Side-chain changes in a nanobody designed against the AbiEi antitoxin

An isoleucine at the very end of the target chain marked one edge of the site, a surface made largely of loops and rich in leucine. The target was the AbiEi antitoxin, a transcriptional regulator, and the binder was a nanobody (VHH). Every structure and binding outcome below was computed, and none was measured.

The target sequence, possibly one domain of the protein: MKLNKNEEWIISYLKGKDYVSPSVIGKTHSQAFGFSETHHSSWASPICLRLVKKGLLLRNDKGHYKLNEI

The starting nanobody: QVQLVESGGGSVQAGGSLRLSCAASGRTSSLQVMAWFRQAPGKERENVAVIFLEYGITYYAESVKGRFTISRDNAKNTVYLQMNSLKPEDTAVYYCAAAGEGKGYVSRPEQYDYWGQGTQVTVSS

Backbone model:
């Protein structure tokens, strides 16, 4: 099973970072692709939660996300 | 219900290469992640490399990046660790580990349900 393009982007973005909020993830994505989207958390959260279920991300008590890397 | 069997350990001169193998059998379709750990005398067991089996995503400890490669042969349910440019500080017992659906950090040994017996790697200067 392959990851979709948005999942791959989030994994690449989070490499080497500490926990990042879904608002920051979504905002950074919109800026990178020139979108004027204003619902950044609503875009990022469902994708990040799917990645948590796949074991690829971790989620802390604040609902922020980190890559499950070593 | 997964069994892991390691092979390929041994002694080698610094700068040499070894390839470790980990053959998985049993209910291997339930596995999400496999990893190599190592433990040198007097040290804690440390994660060396991880592979997420379905997605092929890999991660490496900083100390081995660029020298070691984790890979999988789906036809044989075997995971490998190709170790190049070996150094004396790579001397350790190497363990294969596997987990189904995990809830925490893949770097921590506690997250792994299945372990091999370990294989000794010795790198002499």
């Amino acid at each position: 099973m392959k990851l979709n393009k948005n999942e791959e982007w989030i994994i690449s973005y989070l490499k080497g970072k500490d926990y990042v909020s879904p608002s920051v993830i979504g905002k950074t994505h919109s800026q990178a692709f020139g979108f004027s989207e204003t619902h950044h958390s609503s875009w990022a959260s469902p994708i990040c939660l799917r990645l948590v279920k796949k074991g690829l991300l971790l989620r802390n008590d604040k609902g922020h996300y980190k890559l499950n890397e070593i | 219900q997964v069994q892991l069997v390691e092979s390929g350990g041994g002694s080698v001169q610094a700068g040499g290469s070894l390839r470790l193998s980990c053959a998985a059998s049993g209910r291997t379709s339930s596995l999400q992640v496999m990893a190599w750990f190592r433990q040198a005398p007097g040290k804690e067991r440390e994660n060396v490399a991880v592979i997420f089996l379905e997605y092929g995503i890999t991660y490496y400890a900083e100390s081995v990046k660029g020298r070691f490669t984790i890979s999988r042969d789906n036809a044989k349910n075997t995971v490998y660790l190709q170790m190049n440019s070996l150094k004396p500080e790579d001397t350790a017992v190497y363990y294969c580990a596997a987990a189904g659906e995990g809830k925490g950090y893949v770097s921590r040994p506690e997250q792994y349900d299945y372990w091999g017996q370990g294989t000794q790697v010795t790198v002499s200067s």

Residues were numbered sequentially along each chain, without an antibody numbering scheme. Each mutant was made from the running best, initially the starting nanobody, and compared with it.

As a variant of the starting nanobody, F52->Y was predicted to be a far weaker binder. F52, in CDR2, had rested against target G55 and L56, and the mutant could not be placed reliably on the target. Tyrosine adds only a hydroxyl, which may have found neither room nor a partner there.

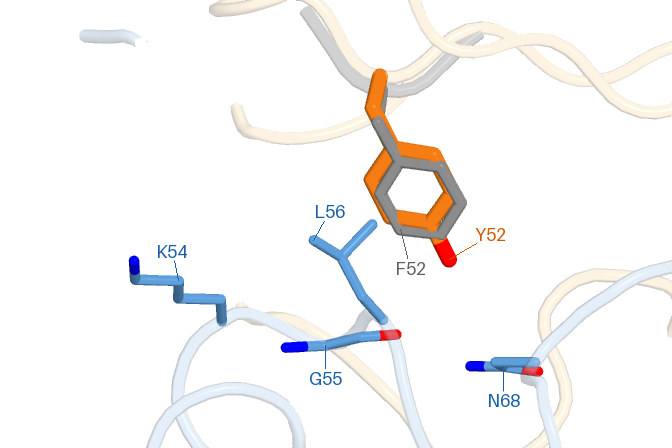
F52->Y laid onto the earlier design's pose, with the old side chain gray, the new one orange, and target K54, G55, L56 and N68 blue. Only one of the repeated predictions is pictured each time, with dashes for its possible hydrogen bonds; the description keeps to bonds found in a majority of the models.

Modeling suggested that, upon G102->I, the binder gained affinity. The CDR3 glycine had made no steady contact, whereas isoleucine lay against target G55. A glycine in the target leaves its backbone accessible, and covering it with a nonpolar side chain probably outweighed the losses elsewhere: binder Q32 gave up its hydrogen bond to the backbone of target K54, and binder F52 and Y59 parted from target G55 and I70, respectively. This mutant became the running best.

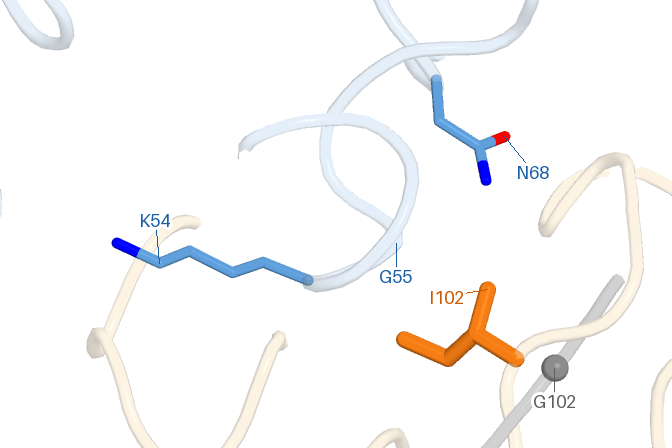
G102->I beside target K54, G55 and N68.

I102->F/G104->L, when compared with the running best, produced far looser predicted binding. I102 had covered target G55, and the backbone of binder G104 had formed a hydrogen bond with target N68. No dependable complex emerged. Added bulk may have crowded CDR3 off the surface, but neither change could be blamed alone.

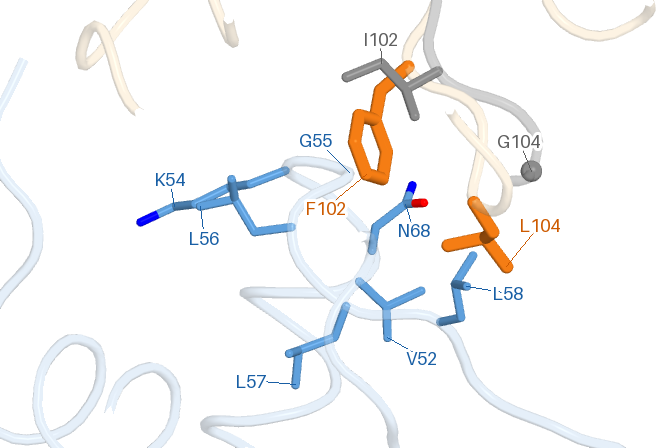
I102->F/G104->L laid onto the earlier design's pose, near target G55, L56, L58 and N68.

The Y55->E mutant was a weaker binder in the model. In CDR2, the tyrosine had spanned target M1, L3, K54 and L56, while glutamate reached only the leucines. A smaller, charged side chain seemed a poorer cover for this largely nonpolar patch.

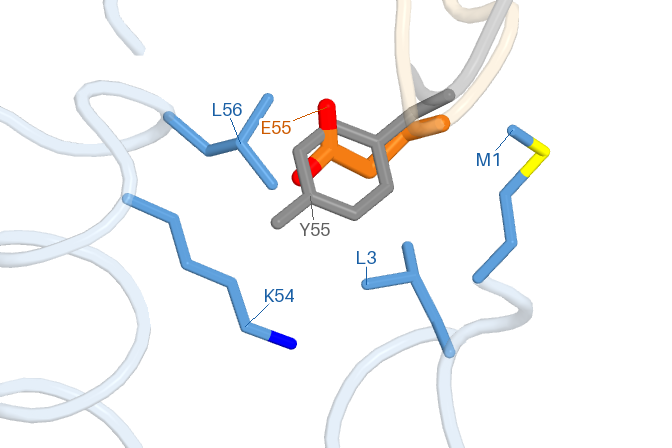
Y55->E with target M1, L3, K54 and L56.

Upon F52->L/Y105->G, the binder lost much of its predicted affinity. F52 had touched target L56, while Y105 in CDR3 had leaned on target L58 and formed a hydrogen bond with target Y19. With both rings gone, the model found no convincing arrangement. The loss of either surface could have been responsible.

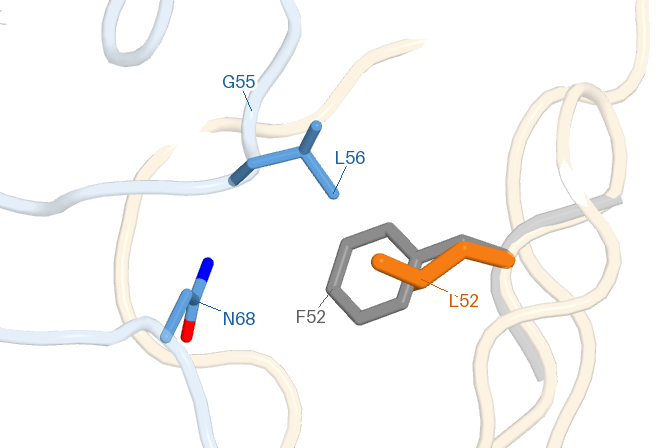
F52->L laid onto the earlier design's pose, near target G55, L56 and N68.

S107->Y produced far looser computed binding than the running best. The small CDR3 serine had sat against the target's terminal I70, and the mutant's position on the target was uncertain. Although tyrosine often pairs well with isoleucine, there was probably too little space for a ring.

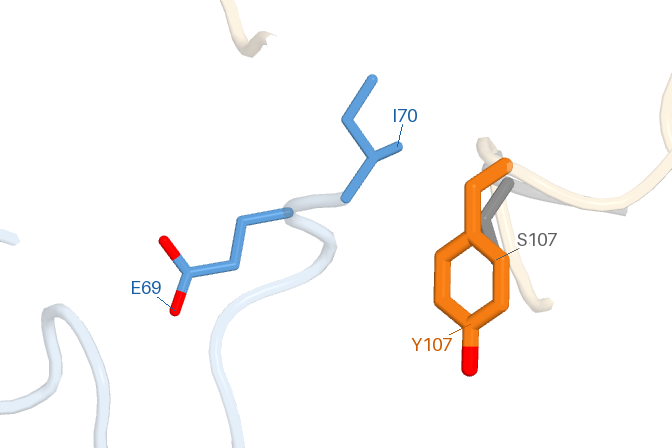
S107->Y laid onto the earlier design's pose, beside target E69 and I70.

As a variant of the running best, Y55->T was predicted to be a far weaker binder. Threonine was presumably too short to reproduce the ring's reach across target M1, L3, K54 and L56. No trustworthy complex was obtained, so contacts could not explain why it fared worse than glutamate.

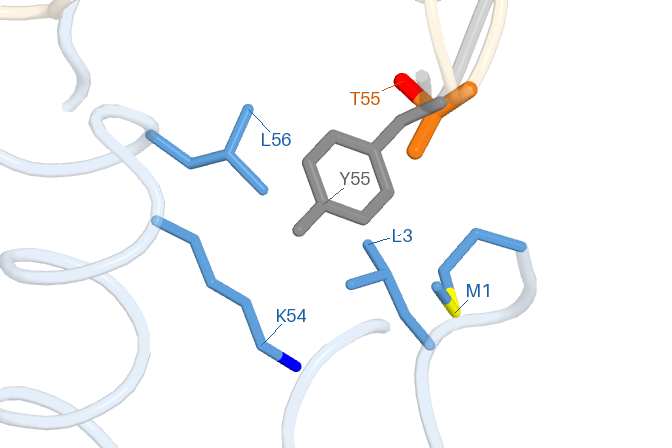
Y55->T laid onto the earlier design's pose, with target M1, L3, K54 and L56.

Modeling suggested that, upon V106->H, affinity fell sharply. V106, in CDR3, had nestled against target N68 and formed a hydrogen bond to it through its own backbone. The mutant had no well-defined placement. Histidine offers the same backbone groups, but its larger, more polar ring may have kept them from approaching.

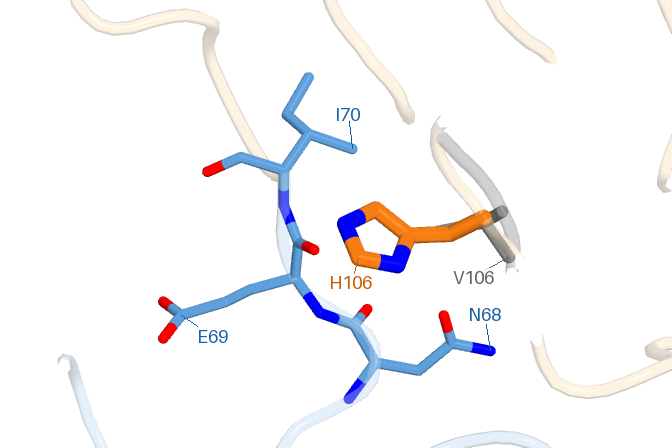
V106->H laid onto the earlier design's pose, near target N68, E69 and I70.

Y105->K/V106->I, when compared with the running best, produced tighter predicted binding. Lysine lost the hydrogen bond to target Y19 but stayed against target L58, plausibly through its hydrocarbon stem. Isoleucine preserved the interactions with target N68 and also reached E69. Elsewhere, binder F52 and Y59 regained target G55 and I70, respectively, binder E54 formed a hydrogen bond to the backbone of target M1, and binder S107 left target I70. This comparison alone could not divide the credit, and both changes joined I102 in the running best.

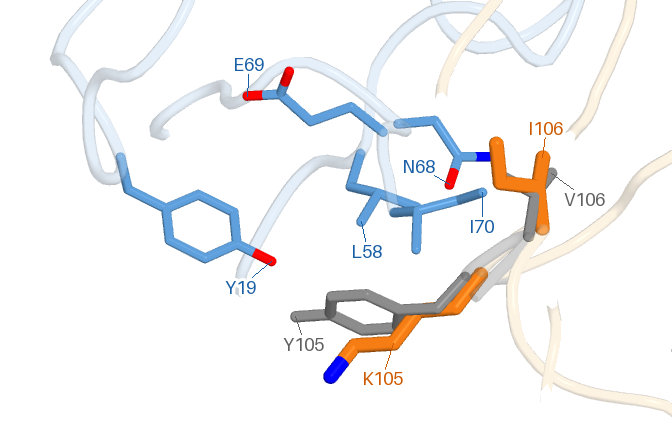
Y105->K/V106->I with target Y19, L58, N68, E69 and I70.

The Y55->K mutant was a far weaker binder by prediction. Tyrosine had contacted target L3, K54 and L56 in the running best, whereas lysine lay against target K2 and L3. Binder Y59 also lost target L67. The flexible, positive side chain probably suited neither the leucines nor the target lysines beside them.

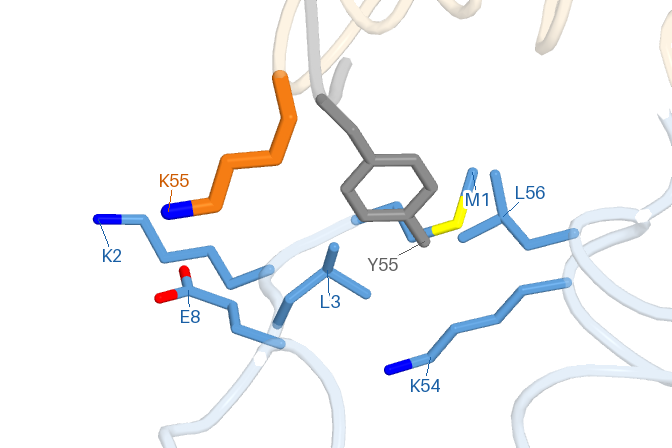
Y55->K among target M1, K2, L3, E8, K54 and L56.

Upon Q32->I/G104->D, the binder lost a great deal of modeled affinity. In this running best, Q32 of CDR1 had again formed a hydrogen bond to the backbone of target K54, and the backbone of binder G104 had engaged target N68. The mutant could not be positioned with confidence. Isoleucine cannot make a side-chain hydrogen bond, and aspartate may have strained a loop shape that glycine allowed, but the effects were not separated.

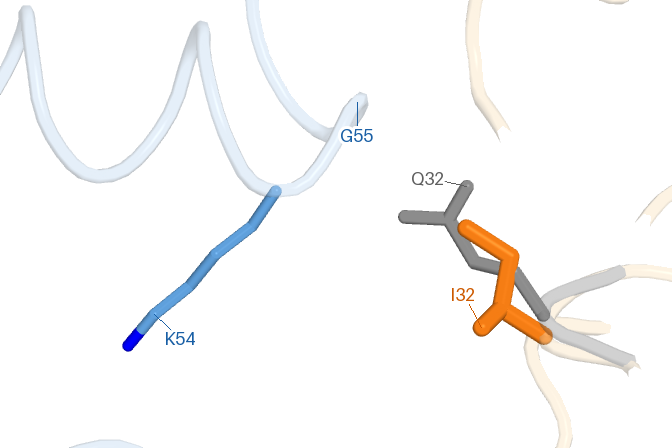
Q32->I laid onto the earlier design's pose, beside target K54 and G55.

F52->G produced much looser binding in the calculation. It removed the ring that had covered target G55 and L56, and no reliable complex remained. Together with the tyrosine mutant, this suggested that the position needed a nonpolar side chain of closely matched size.

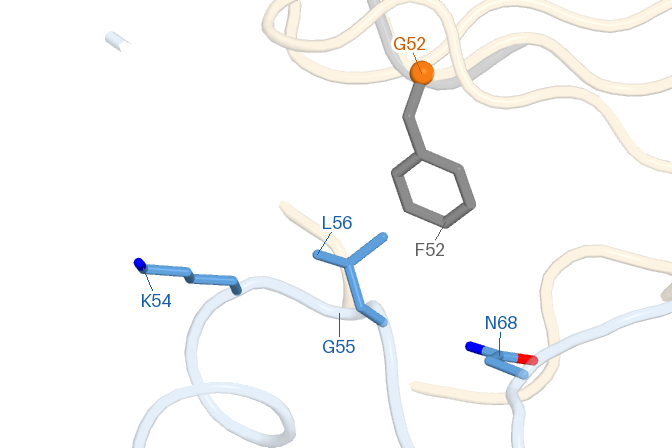
F52->G laid onto the earlier design's pose, near target K54, G55, L56 and N68.

As a variant of the running best, G104->V/I106->N was expected to be a far weaker binder. Both binder positions had made backbone hydrogen bonds to target N68, and I106 had rested on target N68 and E69. The mutant's binding geometry was unresolved. Branching at 104, polarity at 106 or both may have disturbed this close approach.

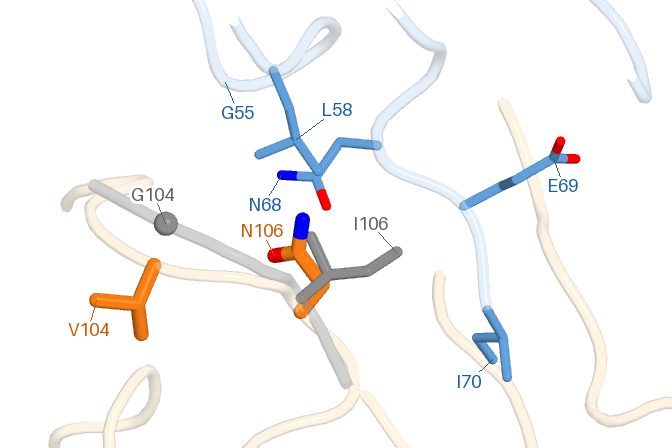
G104->V/I106->N laid onto the earlier design's pose, with target G55, L58, N68, E69 and I70.

Modeling suggested that, upon V50->K, the binder lost much of its affinity. The CDR2 valine had touched target I70, whereas lysine lay along target E69 and formed a hydrogen bond to its backbone. Binder N47 and Y59 also lost target I70, although S107 regained it, and binder I106 lost target E69. The new hydrogen bond apparently did not repay the loss of packing around the terminal isoleucine.

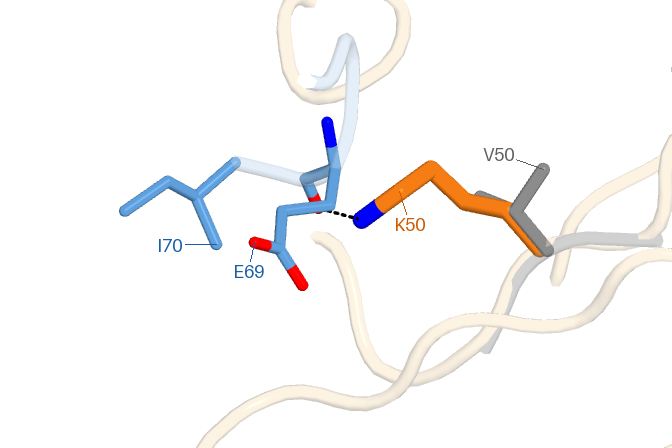
V50->K beside target E69 and I70.

I106->V, when compared with the running best, produced tighter predicted binding. The restored valine kept the backbone hydrogen bond and packing with target N68 but no longer reached E69. Binder S107 returned to target I70, while binder F52 and Y59 lost target G55 and I70, respectively. These exchanges did not clearly explain the gain. The mutant became the running best, and because it differed from the earlier G102->I design only by Y105->K, it pointed to lysine as the helpful change in Y105->K/V106->I.

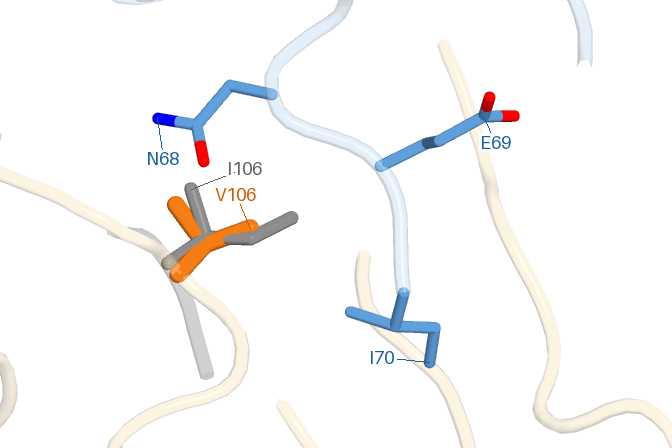
I106->V with target N68, E69 and I70.

The Y55->V/G56->L mutant was computed to be a weaker binder. Valine retained target L3 and L56 but gave up M1 and K54, and binder position 56 made no steady contact as either glycine or leucine. Binder I57 lost target L56, while binder Y59 regained target I70. Reduced coverage fitted the other results at position 55, though an effect of G56->L could not be excluded.

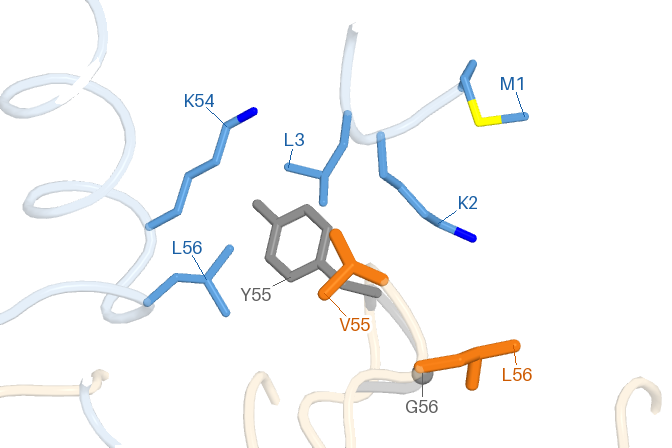
Y55->V/G56->L near target M1, K2, L3, K54 and L56.

Upon Y59->R/V106->T, predicted affinity dropped steeply. Y59, in CDR2, had lain along target L67, N68 and E69, whereas arginine touched target E69 and I70. Threonine kept valine's interactions with target N68 and added a hydrogen bond to it. Losing the aromatic cover over target L67 was a plausible cause, but so was placing a polar group at binder position 106.

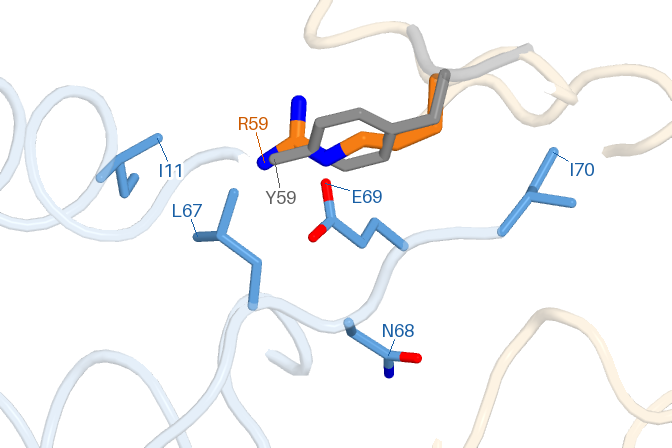
Y59->R with target I11, L67, N68, E69 and I70.

Q32->R produced modeled binding about equivalent to that of the running best. Glutamine had no steady contact in this design, while arginine formed hydrogen bonds to the backbone of target K53 and K54. The cost of ordering a long side chain and displacing its water may have offset them. The change was not carried forward.

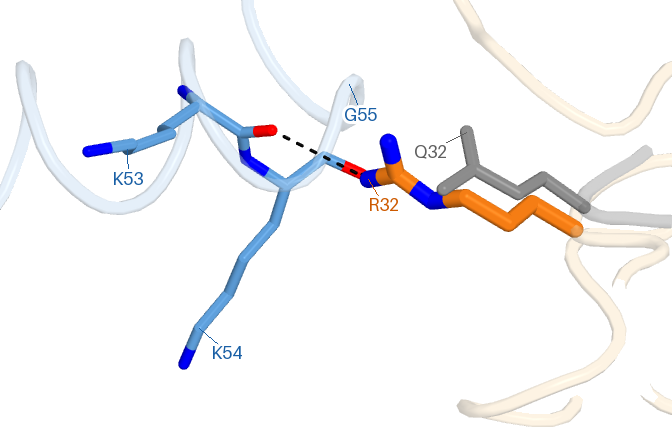
Q32->R beside target K53, K54 and G55.

The best design overall therefore carried G102->I/Y105->K. It was predicted to bind far better than the starting nanobody, and its interface was modeled with confidence.

Its sequence: QVQLVESGGGSVQAGGSLRLSCAASGRTSSLQVMAWFRQAPGKERENVAVIFLEYGITYYAESVKGRFTISRDNAKNTVYLQMNSLKPEDTAVYYCAAAGEIKGKVSRPEQYDYWGQGTQVTVSS

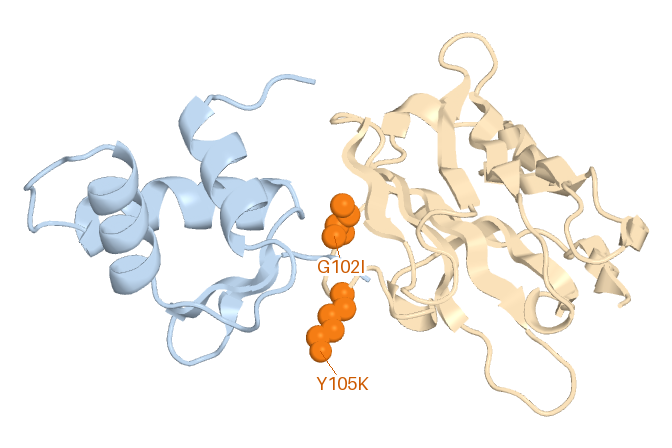
The whole final complex, with the target pale blue, the binder pale orange, and the side chains from G102->I/Y105->K as orange spheres.

Taken together, the predictions favored aromatic and nonpolar side chains in CDR2. Binder F52 and I57 covered target L56, binder Y55 spread across target M1, L3, K54 and L56, and binder Y59 followed target L67 through E69. Every replacement tried at 52 or 55 fared worse, while Y59 was changed only as part of a pair. Around target I70, the models preferred the binder's compact V50 and S107, alongside framework N47.

In CDR3, the predictions favored isoleucine at 102 over target G55, lysine at 105 against target L58, and valine at 106 beside target N68. The backbones of binder residues 104 and 106 held that asparagine by hydrogen bonds, and glycine appeared the safest choice at 104, although it was never changed alone. The models argued against added bulk at 52, 106 and 107, charge at 50 and 55, and removal of the CDR2 rings. Extra hydrogen bonds did not by themselves raise predicted affinity, and close, largely nonpolar packing seemed to be what this target rewarded most.